# Designing a minibinder for the helix and strand face of a cation efflux protein

The target, a cation efflux family protein from Bacteroidales, poses a mixed chemical problem. A β-strand offers backbone hydrogen bonds, while the helix beside it sets hydrophobic side chains among histidine, arginines and glutamate. A binder has to cover the nonpolar surface and accommodate the charges around it. All structures and binding outcomes here are computed predictions, and none is an experimental measurement.

Target sequence: MVSFFIVKVAIQLFVPSMEELLEKSLPADEERFIVETILQQPGVSDPHNLRTRHIGNYSAIEVHFRMDGSTSLNEAHRATREIEDRLRQKFGNRTFITTHVEPLKPANVPHNNAE

Starting 94-residue minibinder: MNFKKITEEEFEEILNSFDLEKMTLTSLSPIADGYDYQLLQFVDEDGNEIFFFVKIDKESGDIYFAEGDEETYDEVIENWESEDGEEFFVSIFQ

Structure prediction before any mutation:
């Protein structure tokens, strides 16, 4: 009678709390948001090795993505900062974000003696 | 670490002496200290790993550069990913 209902409600409240304690990765829709955010950034492609987790009440995001090998470090820095700002708007200002920028494969190089 | 202020031209000159296809750039942006940090890791011609540390003032855009080592690089990465890493990070890069 009443005791079964109380146990059911307790289980429903308890399960979400247990999941937070286990440092699970973020839900699939949030990981999709991260990938989409990165792909919206001009000059950025191929997000990969996405790793997410909760650290207490904060999110931690680690991701690799690529930019053309001719991209200056200053331009790469600006791109990563813009991505981080948008991710922090979604996940909170105390989100831990680690990005690894890698070069794209070189475009076909015209015949010359450089490189 | 002994950061030295450098110009954008000096920074570009440093980077141009290395093969960008063998470099990994890791960006960290602590909230507490007003700098963005970039950790550069690459392998030289002899196979040695080389580590550079850059901090960029979020307001002025001024660039500071330091040469580091693997131990410091590993310590920064390990502590940055912790719940208290931002406070530890700031204490190291004062």
């Amino acid at each position: 009678m009443v005791s079964f209902f109380i146990v059911k409600v307790a289980i429903q409240l308890f399960v979400p709390s247990m999941e937070e304690l286990l440092e699970k990765s973020l839900p699939a829709d949030e990981e999709r948001f991260i990938v989409e955010t990165i792909l919206q950034q001009p000059g950025v492609s191929d997000p990969h090795n996405l790793r997410t987790r909760h650290i207490g009440n904060y999110s931690a995001i680690e991701v690799h993505f690529r930019m053309d090998g001719s991209t200056s470090l200053n331009e790469a820095h600006r791109a990563t900062r813009e991505i981080e700002d948008r991710l922090r708007q979604k996940f909170g200002n105390r989100t831990f974000i680690t990005t690894h920028v890698e070069p794209l494969k070189p475009a076909n190089v015209p015949h010359n003696n450089a490189e | 670490m002994n950061f030295k202020k450098i110009t954008e031209e000096e920074f570009e000159e440093i980077l141009n002496s290395f093969d960008l296809e063998k470099m990994t750039l890791t960006s960290l942006s602590p909230i507490a200290d007003g700098y963005d940090y970039q950790l550069l890791q690459f392998v030289d011609e002899d196979g040695n790993e080389i580590f550079f540390f850059v901090k960029i003032d979020k307001e002025s855009g001024d660039i500071y550069f330091a040469e580091g080592d693997e131990e410091t690089y590993d310590e920064v990465i390990e502590n940055w990913e912790s719940e208290d890493g931002e406070e530890f990070f700031v204490s190291i890069f004062q």

In the starting model, the binder's first strand pairs with the target's, binder L25 with target V101 and binder S27 with target T99. Every edit is to the binder, and each variant is built from and compared with the incumbent, the best design so far.

## The paired strand and its surroundings

Variant 1 combines T26N and I56V. Binder T26, in the first strand, lies against target H100 and hydrogen-bonds to it, while I56, in the third strand, only grazes target H77. The variant underperforms in silico and is dropped. It has no reliable bound model. Asparagine suits a strand less well than threonine, which may matter, but the edits cannot be separated.

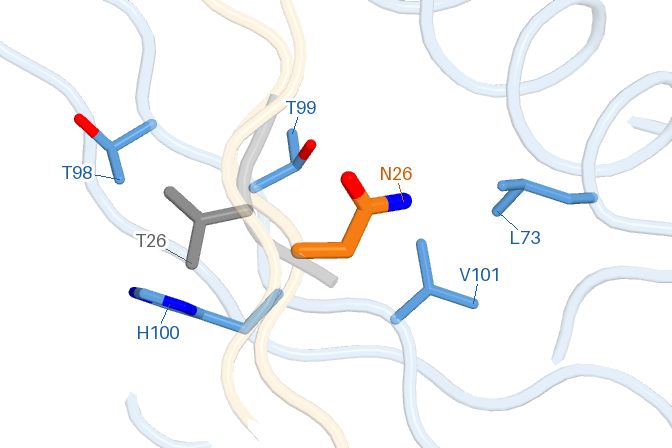
T26N overlaid on the incumbent's pose near target T99, H100 and V101, with the old side chain gray, the new one orange and target residues blue. Here and below, any dashes link polar atoms that lie close in one sampled model; the description keeps to bonds found in a majority of the models.

Variant 2 makes I31N, where the first-strand isoleucine rests on target N93. The two designs are about level by the score, so the incumbent stays. The asparagine hydrogen-bonds to the backbone of target R94 and touches R94 and F96, while binder L28 gains target T98. This polar margin seems to accept either kind of side chain.

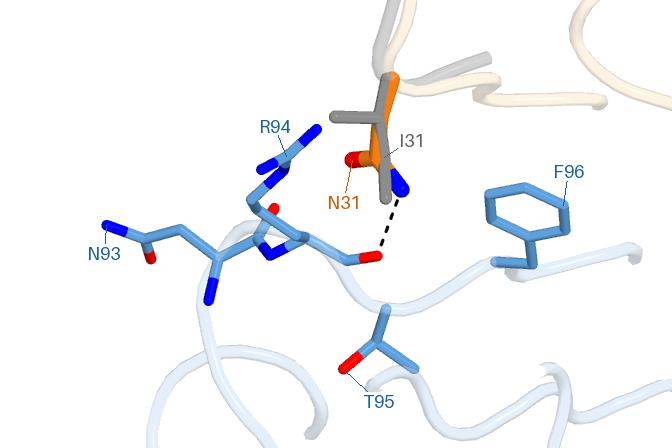
I31N beside target N93, R94 and F96, with the old binder overlaid on the new pose.

Variant 3 carries E8K, a charge reversal at a first-helix residue with no consistent target contact. It is a poorer predicted binder and is set aside. Its placement on the target is uncertain, and the contacts do not explain the loss.

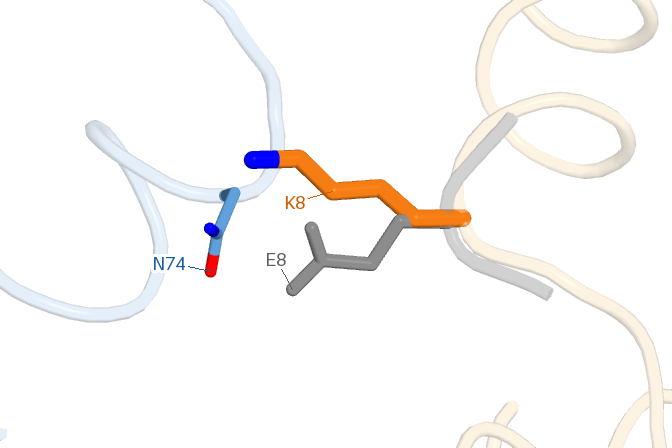
E8K and target N74, with the variant overlaid on the incumbent's pose.

Variant 4 pairs E21D with S29E. Binder E21, in a loop, leans on target P103, and S29, in the first strand, brushes target E84 and R88. The result is inferior by the score and is not kept. No dependable pose emerges. A new carboxylate near target E84 could be repelled, though the shorter loop residue may also contribute.

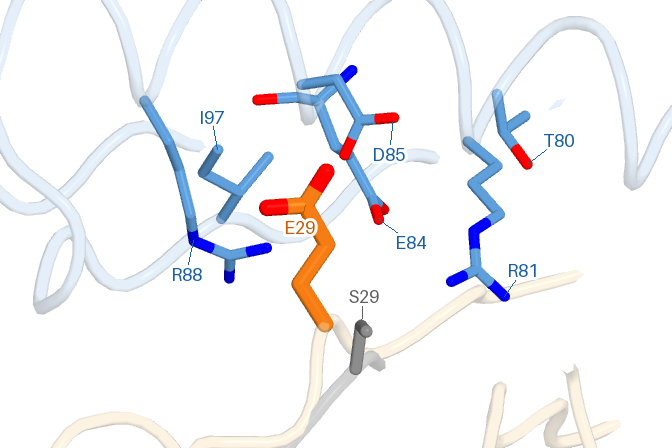
S29E overlaid on the incumbent's pose near target R81, E84 and R88.

Variant 5 introduces S27T and Q38F. Binder S27 pairs through its backbone with target T99, and Q38, in the second strand, lies against target H77. This combination underperforms in silico, leaving the starting design in place. The complex cannot be modelled with confidence. Both edits add bulk, so crowding is plausible, but neither is tested alone.

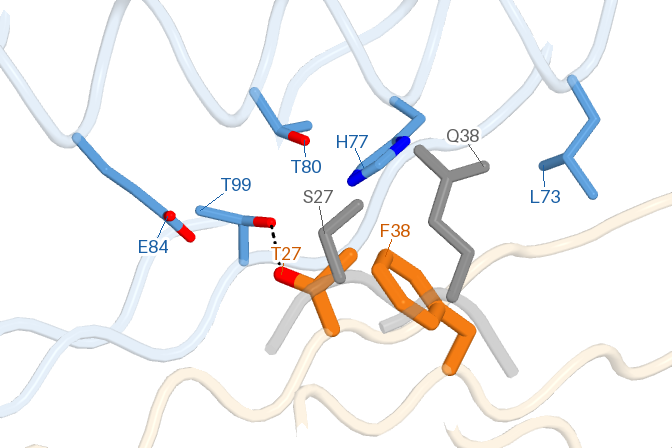
S27T and Q38F with target H77, T80 and T99.

## Across the target's helix and sheet

Variant 6 makes F42I and W80L. Binder F42, in the second strand, has no lasting target contact, and W80, in the second helix, skims target F96. The variant is a better predicted binder and becomes the incumbent. Binder I42 now meets target L73, and L80 meets target F96. Binder N16 also gains target N74, and L20 forms a backbone hydrogen bond with target G69. Smaller aliphatic side chains may seat better on these hydrophobic spots, though the credit belongs to the pair.

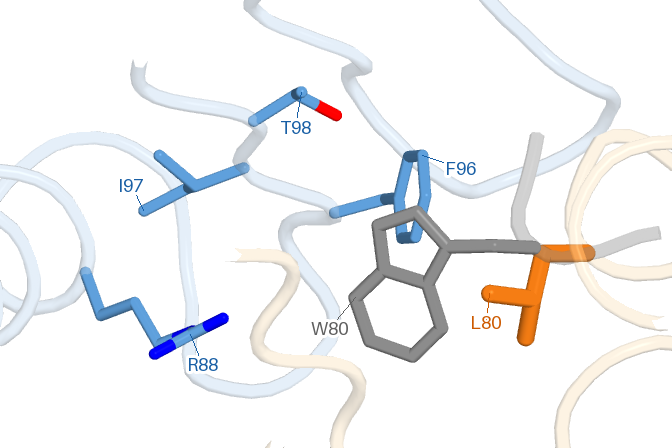
W80L near target F96, I97 and T98.

Variant 7 makes D36E in the second strand, where the aspartate forms a salt bridge with target R81. It outperforms the incumbent in silico by a wide margin and replaces it. The glutamate keeps the bridge, despite lying near the like charge of target E84, and the pose shifts. Binder M23 settles on target L73, A76 and H77, while L20 leaves target M67 and G69. The extra methylene probably lets the bridge hold in a more favorable overall seating.

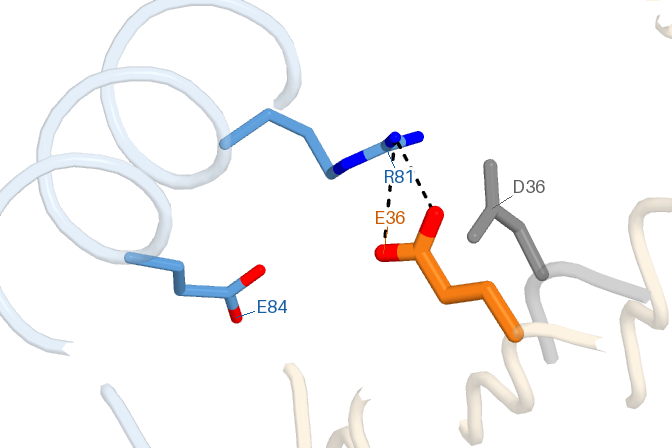
D36E with target R81 and E84.

Variant 8 tests L15V in the first helix, where the leucine covers target L73, N74 and H77. It is a much poorer predicted binder, so leucine stays. Valine retains L73 and N74 but misses H77. Binder L25 trades target T80 for H77, Q38 loses target R81, and E86 loses target F96. Valine is shorter and less suited to a helix, and either property could unsettle the fit.

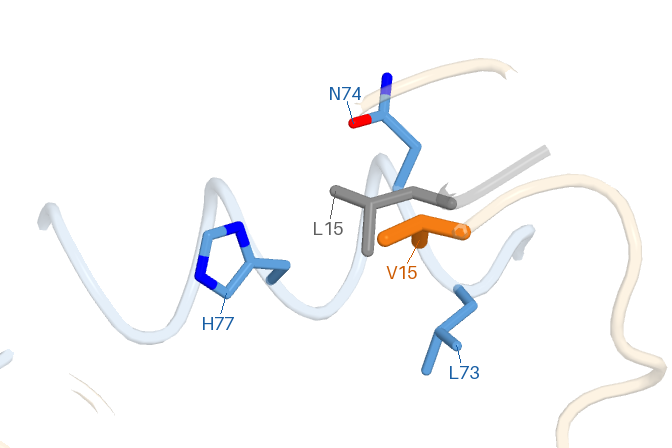
L15V with target L73, N74 and H77.

Variant 9 carries M23Q. This first-strand methionine lies against target L73, A76, H77 and V101 and shares a backbone hydrogen bond with V101. The variant is far inferior by the score and is discarded. Glutamine merely grazes L73, and the pose moves. Binder L15 loses target L73 and T24 loses target H100, although N16 gains target S72 and L20 regains target M67 and G69. A polar amide is probably a poor substitute for methionine on this largely nonpolar patch.

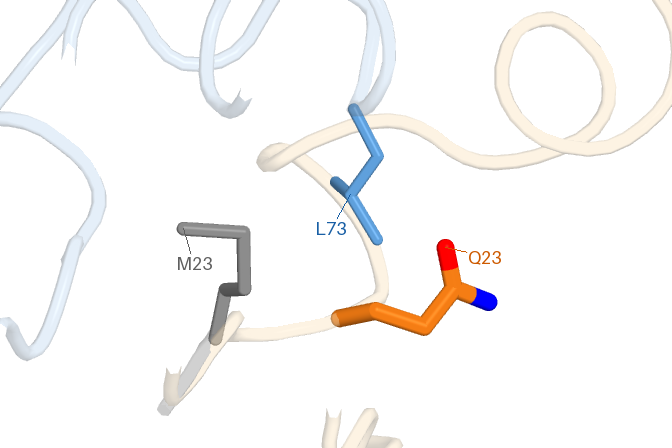
M23Q beside target L73, with the old binder overlaid on the new pose.

## The first strand and the loop leading into it

Variant 10 joins T24S and P30M, both in the first strand. Binder T24 touches and hydrogen-bonds to target H100, while P30 has only slight contact with target N93. The pair outperforms the incumbent in silico and is carried forward. Binder S24 just brushes target V101, but M30 rests on target F96. Binder E12 gains a salt bridge with target R78, N16 bonds to target S72, and L20 reaches target M67. Meanwhile binder L15 leaves target L73, and M23 leaves target L73 and A76. Replacing proline restores a backbone NH and supplies a flexible hydrophobic side chain, which may help, although neither edit is isolated.

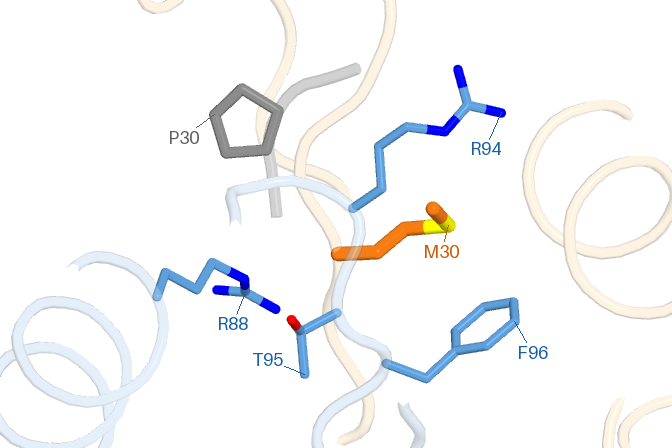
P30M near target R94, T95 and F96, with the old binder overlaid on the new pose.

Variant 11 combines D19T with the reversal S24T. Binder D19 skims the target from G69 to L73, and S24 grazes target V101. Predicted binding is essentially unchanged, and neither edit is kept. Binder T19 rests on target S72, while T24 lightly touches target V101 and P103 without recovering H100. This hints that P30M mattered more in the previous variant, though D19T clouds the comparison.

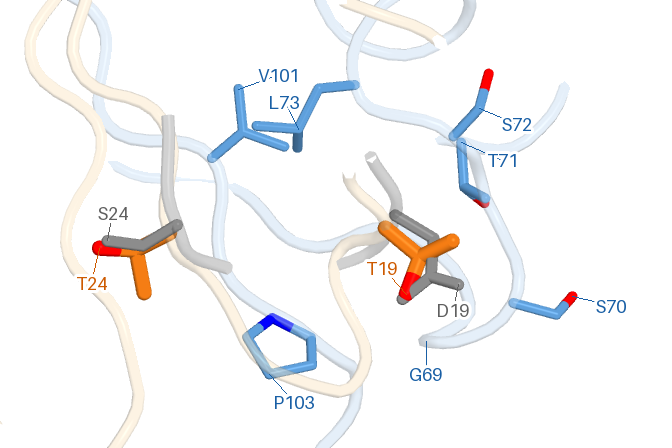
D19T and S24T with target S72, L73, V101 and P103.

Variant 12 makes two loop edits, L20F and E81Q. Binder L20 nestles among target M67, G69, T71, L73, V101 and P103, with backbone hydrogen bonds to G69 and T71. Binder E81 forms a salt bridge with target R53. The variant matches the incumbent in silico and does not displace it. Phenylalanine adds target A76 and E102 but loses those backbone bonds, and Q81 gives up the bridge. Binder N16 loses target S72 and N74, and F18 loses its backbone bond to target L73. Broader packing may offset the lost polar contacts.

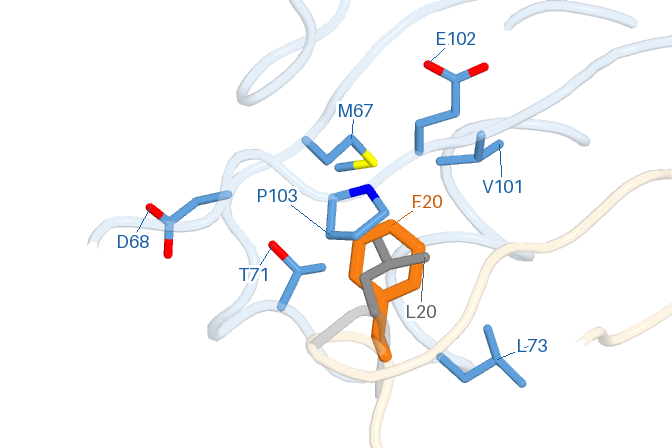
L20F among target M67, T71, L73, V101 and P103.

## The charged flank and the loop contacts

Variant 13 makes E36W, replacing the glutamate that bridges to target R81 and sits near target E84. It is a poorer predicted binder, and glutamate is retained. Tryptophan lies against R81 without a salt bridge, and binder K58 is no longer near that arginine. Two like-charge approaches disappear and the design still loses ground, which suggests that the bridge is worth more than they cost.

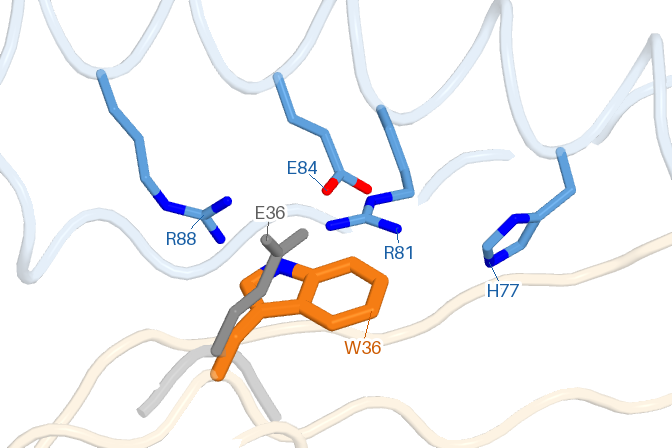
E36W near target H77, R81, E84 and R88.

Variant 14 revisits E21D and I31N together. Binder E21 now has a backbone hydrogen bond to target G69, while I31 touches target R88 and N93 and bonds to N93 through the backbone. The score is about the same, and the incumbent remains. Binder D21 keeps the G69 bond, N31 still touches both partners and hydrogen-bonds to N93, and M30 gains target Y58. The tolerance of E21D points toward S29E as the problem in variant 4, although the background has since changed.

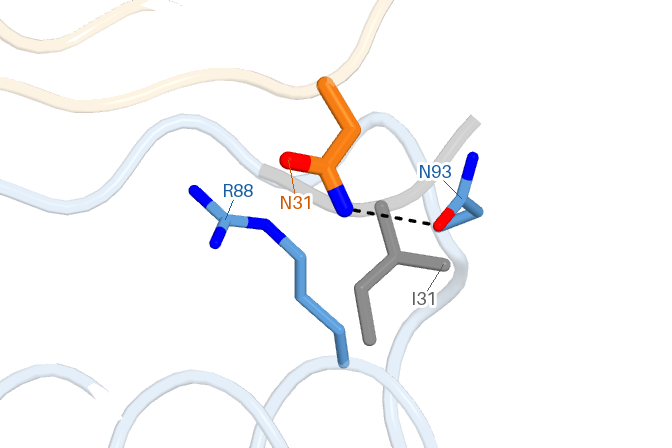
I31N with target R88 and N93.

Variant 15 pairs L15Q with S29M. Binder L15 lies on target N74 and H77. Binder S29 hydrogen-bonds to target E84 and R88, and its backbone bonds to R88 and target I97. The variant falls far below the incumbent in silico and is dropped. Glutamine touches target L73 and N74 and hydrogen-bonds to H77. Methionine keeps the backbone bonds and touches target R81 and E84, but the serine's side-chain bonds vanish. Binder E12 also loses its bridge to target R78, N16 loses target N74, and L20 loses target L73. Either polarity at 15 or the missing hydroxyl at 29 could be responsible.

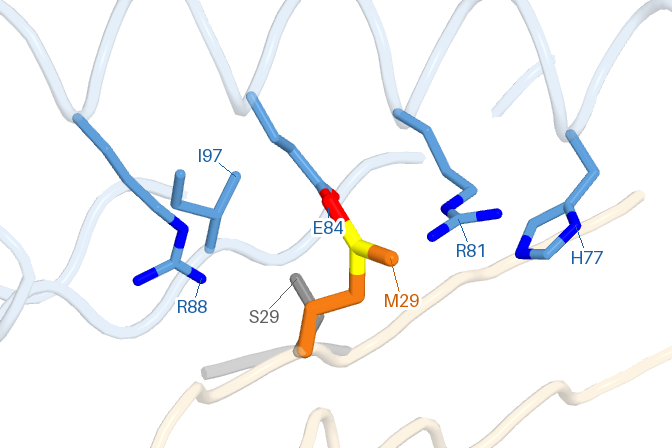
S29M among target R81, E84, R88 and I97.

Variant 16 carries L20W and L28V. Binder L20 occupies its site between the target's G69 loop and V101, and L28, in the first strand, rests on target T98. The result is a tie by the score, so both leucines stay. Valine keeps T98. Tryptophan hydrogen-bonds to target T71 and the D68 backbone and spreads onto S72, A76 and E102, but loses M67 and leucine's backbone bonds. Binder L15 regains target L73, while N16 and F18 lose the same contacts as in variant 12. Again, a larger ring seems to trade contacts without a net gain.

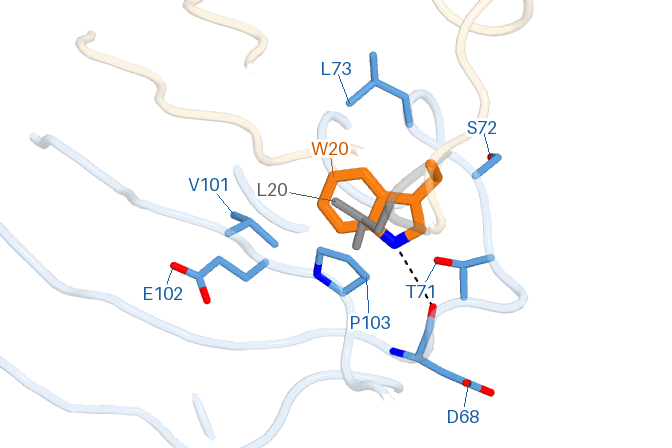
L20W among target D68, T71, L73, V101 and P103.

Variant 17 combines S29L and I56E. Binder S29 holds its hydrogen bonds with target E84, R88 and I97, and I56 grazes target R81. This is a much poorer predicted binder and is not adopted. Leucine touches E84 and keeps the I97 backbone pairing, but loses the bonds to E84 and R88. Binder E56 forms a salt bridge with target R81, and the pose shifts, with L15 gaining backbone bonds to target L73 and N74 while N16 loses target S72 and L25 loses target L73. The lost hydroxyl is a plausible cause, though putting a charge in place of a strand isoleucine could also disturb the binder.

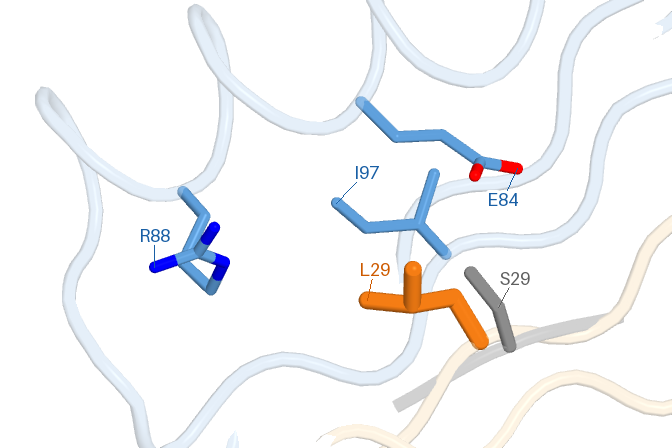
S29L with target E84, R88 and I97.

## What this target wants

The best design is variant 10, which carries T24S, P30M, D36E, F42I and W80L. It is a far better predicted binder than the starting design, and its interface is modelled with confidence.

Final sequence: MNFKKITEEEFEEILNSFDLEKMSLTSLSMIADGYEYQLLQIVDEDGNEIFFFVKIDKESGDIYFAEGDEETYDEVIENLESEDGEEFFVSIFQ

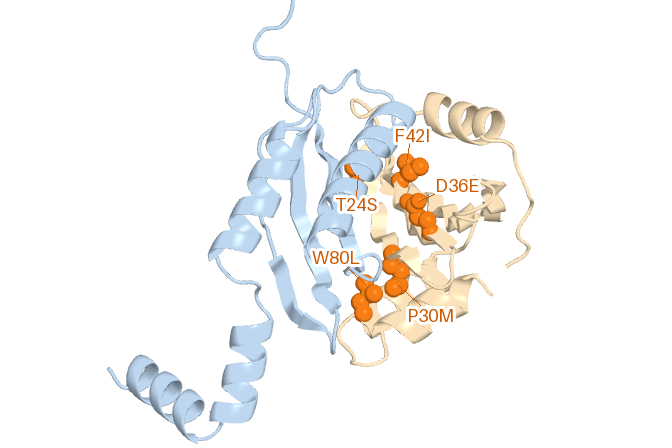
The final complex, with the target pale blue, the binder pale orange and side chains that differ from the start shown as orange spheres.

The predictions favor a binder strand whose positions 25, 27 and 29 pair with target V101, T99 and I97, with threonine at 26 against target H100. They favor hydrophobic cover on both sides: binder L15, L25 and I42 over the target's L73 and H77 patch, and binder M30 and L80 on target F96. On the charged flank, glutamate at 36 is preferred to aspartate or tryptophan opposite target R81. Serine at 29 appears to suit target E84 and R88, since every variant replacing it is a poorer predicted binder, although each carries a second edit.

The predictions disfavor valine at 15, glutamine at 23 in the pose where methionine covers target L73 and A76, and, for reasons the contacts leave open, lysine at 8. Position 31 accepts isoleucine or asparagine, while variants with aromatic rings at 20 show no computed advantage. Extra contacts seem to help only when the strand pairing, hydrophobic cover and polar bonds around them can hold together.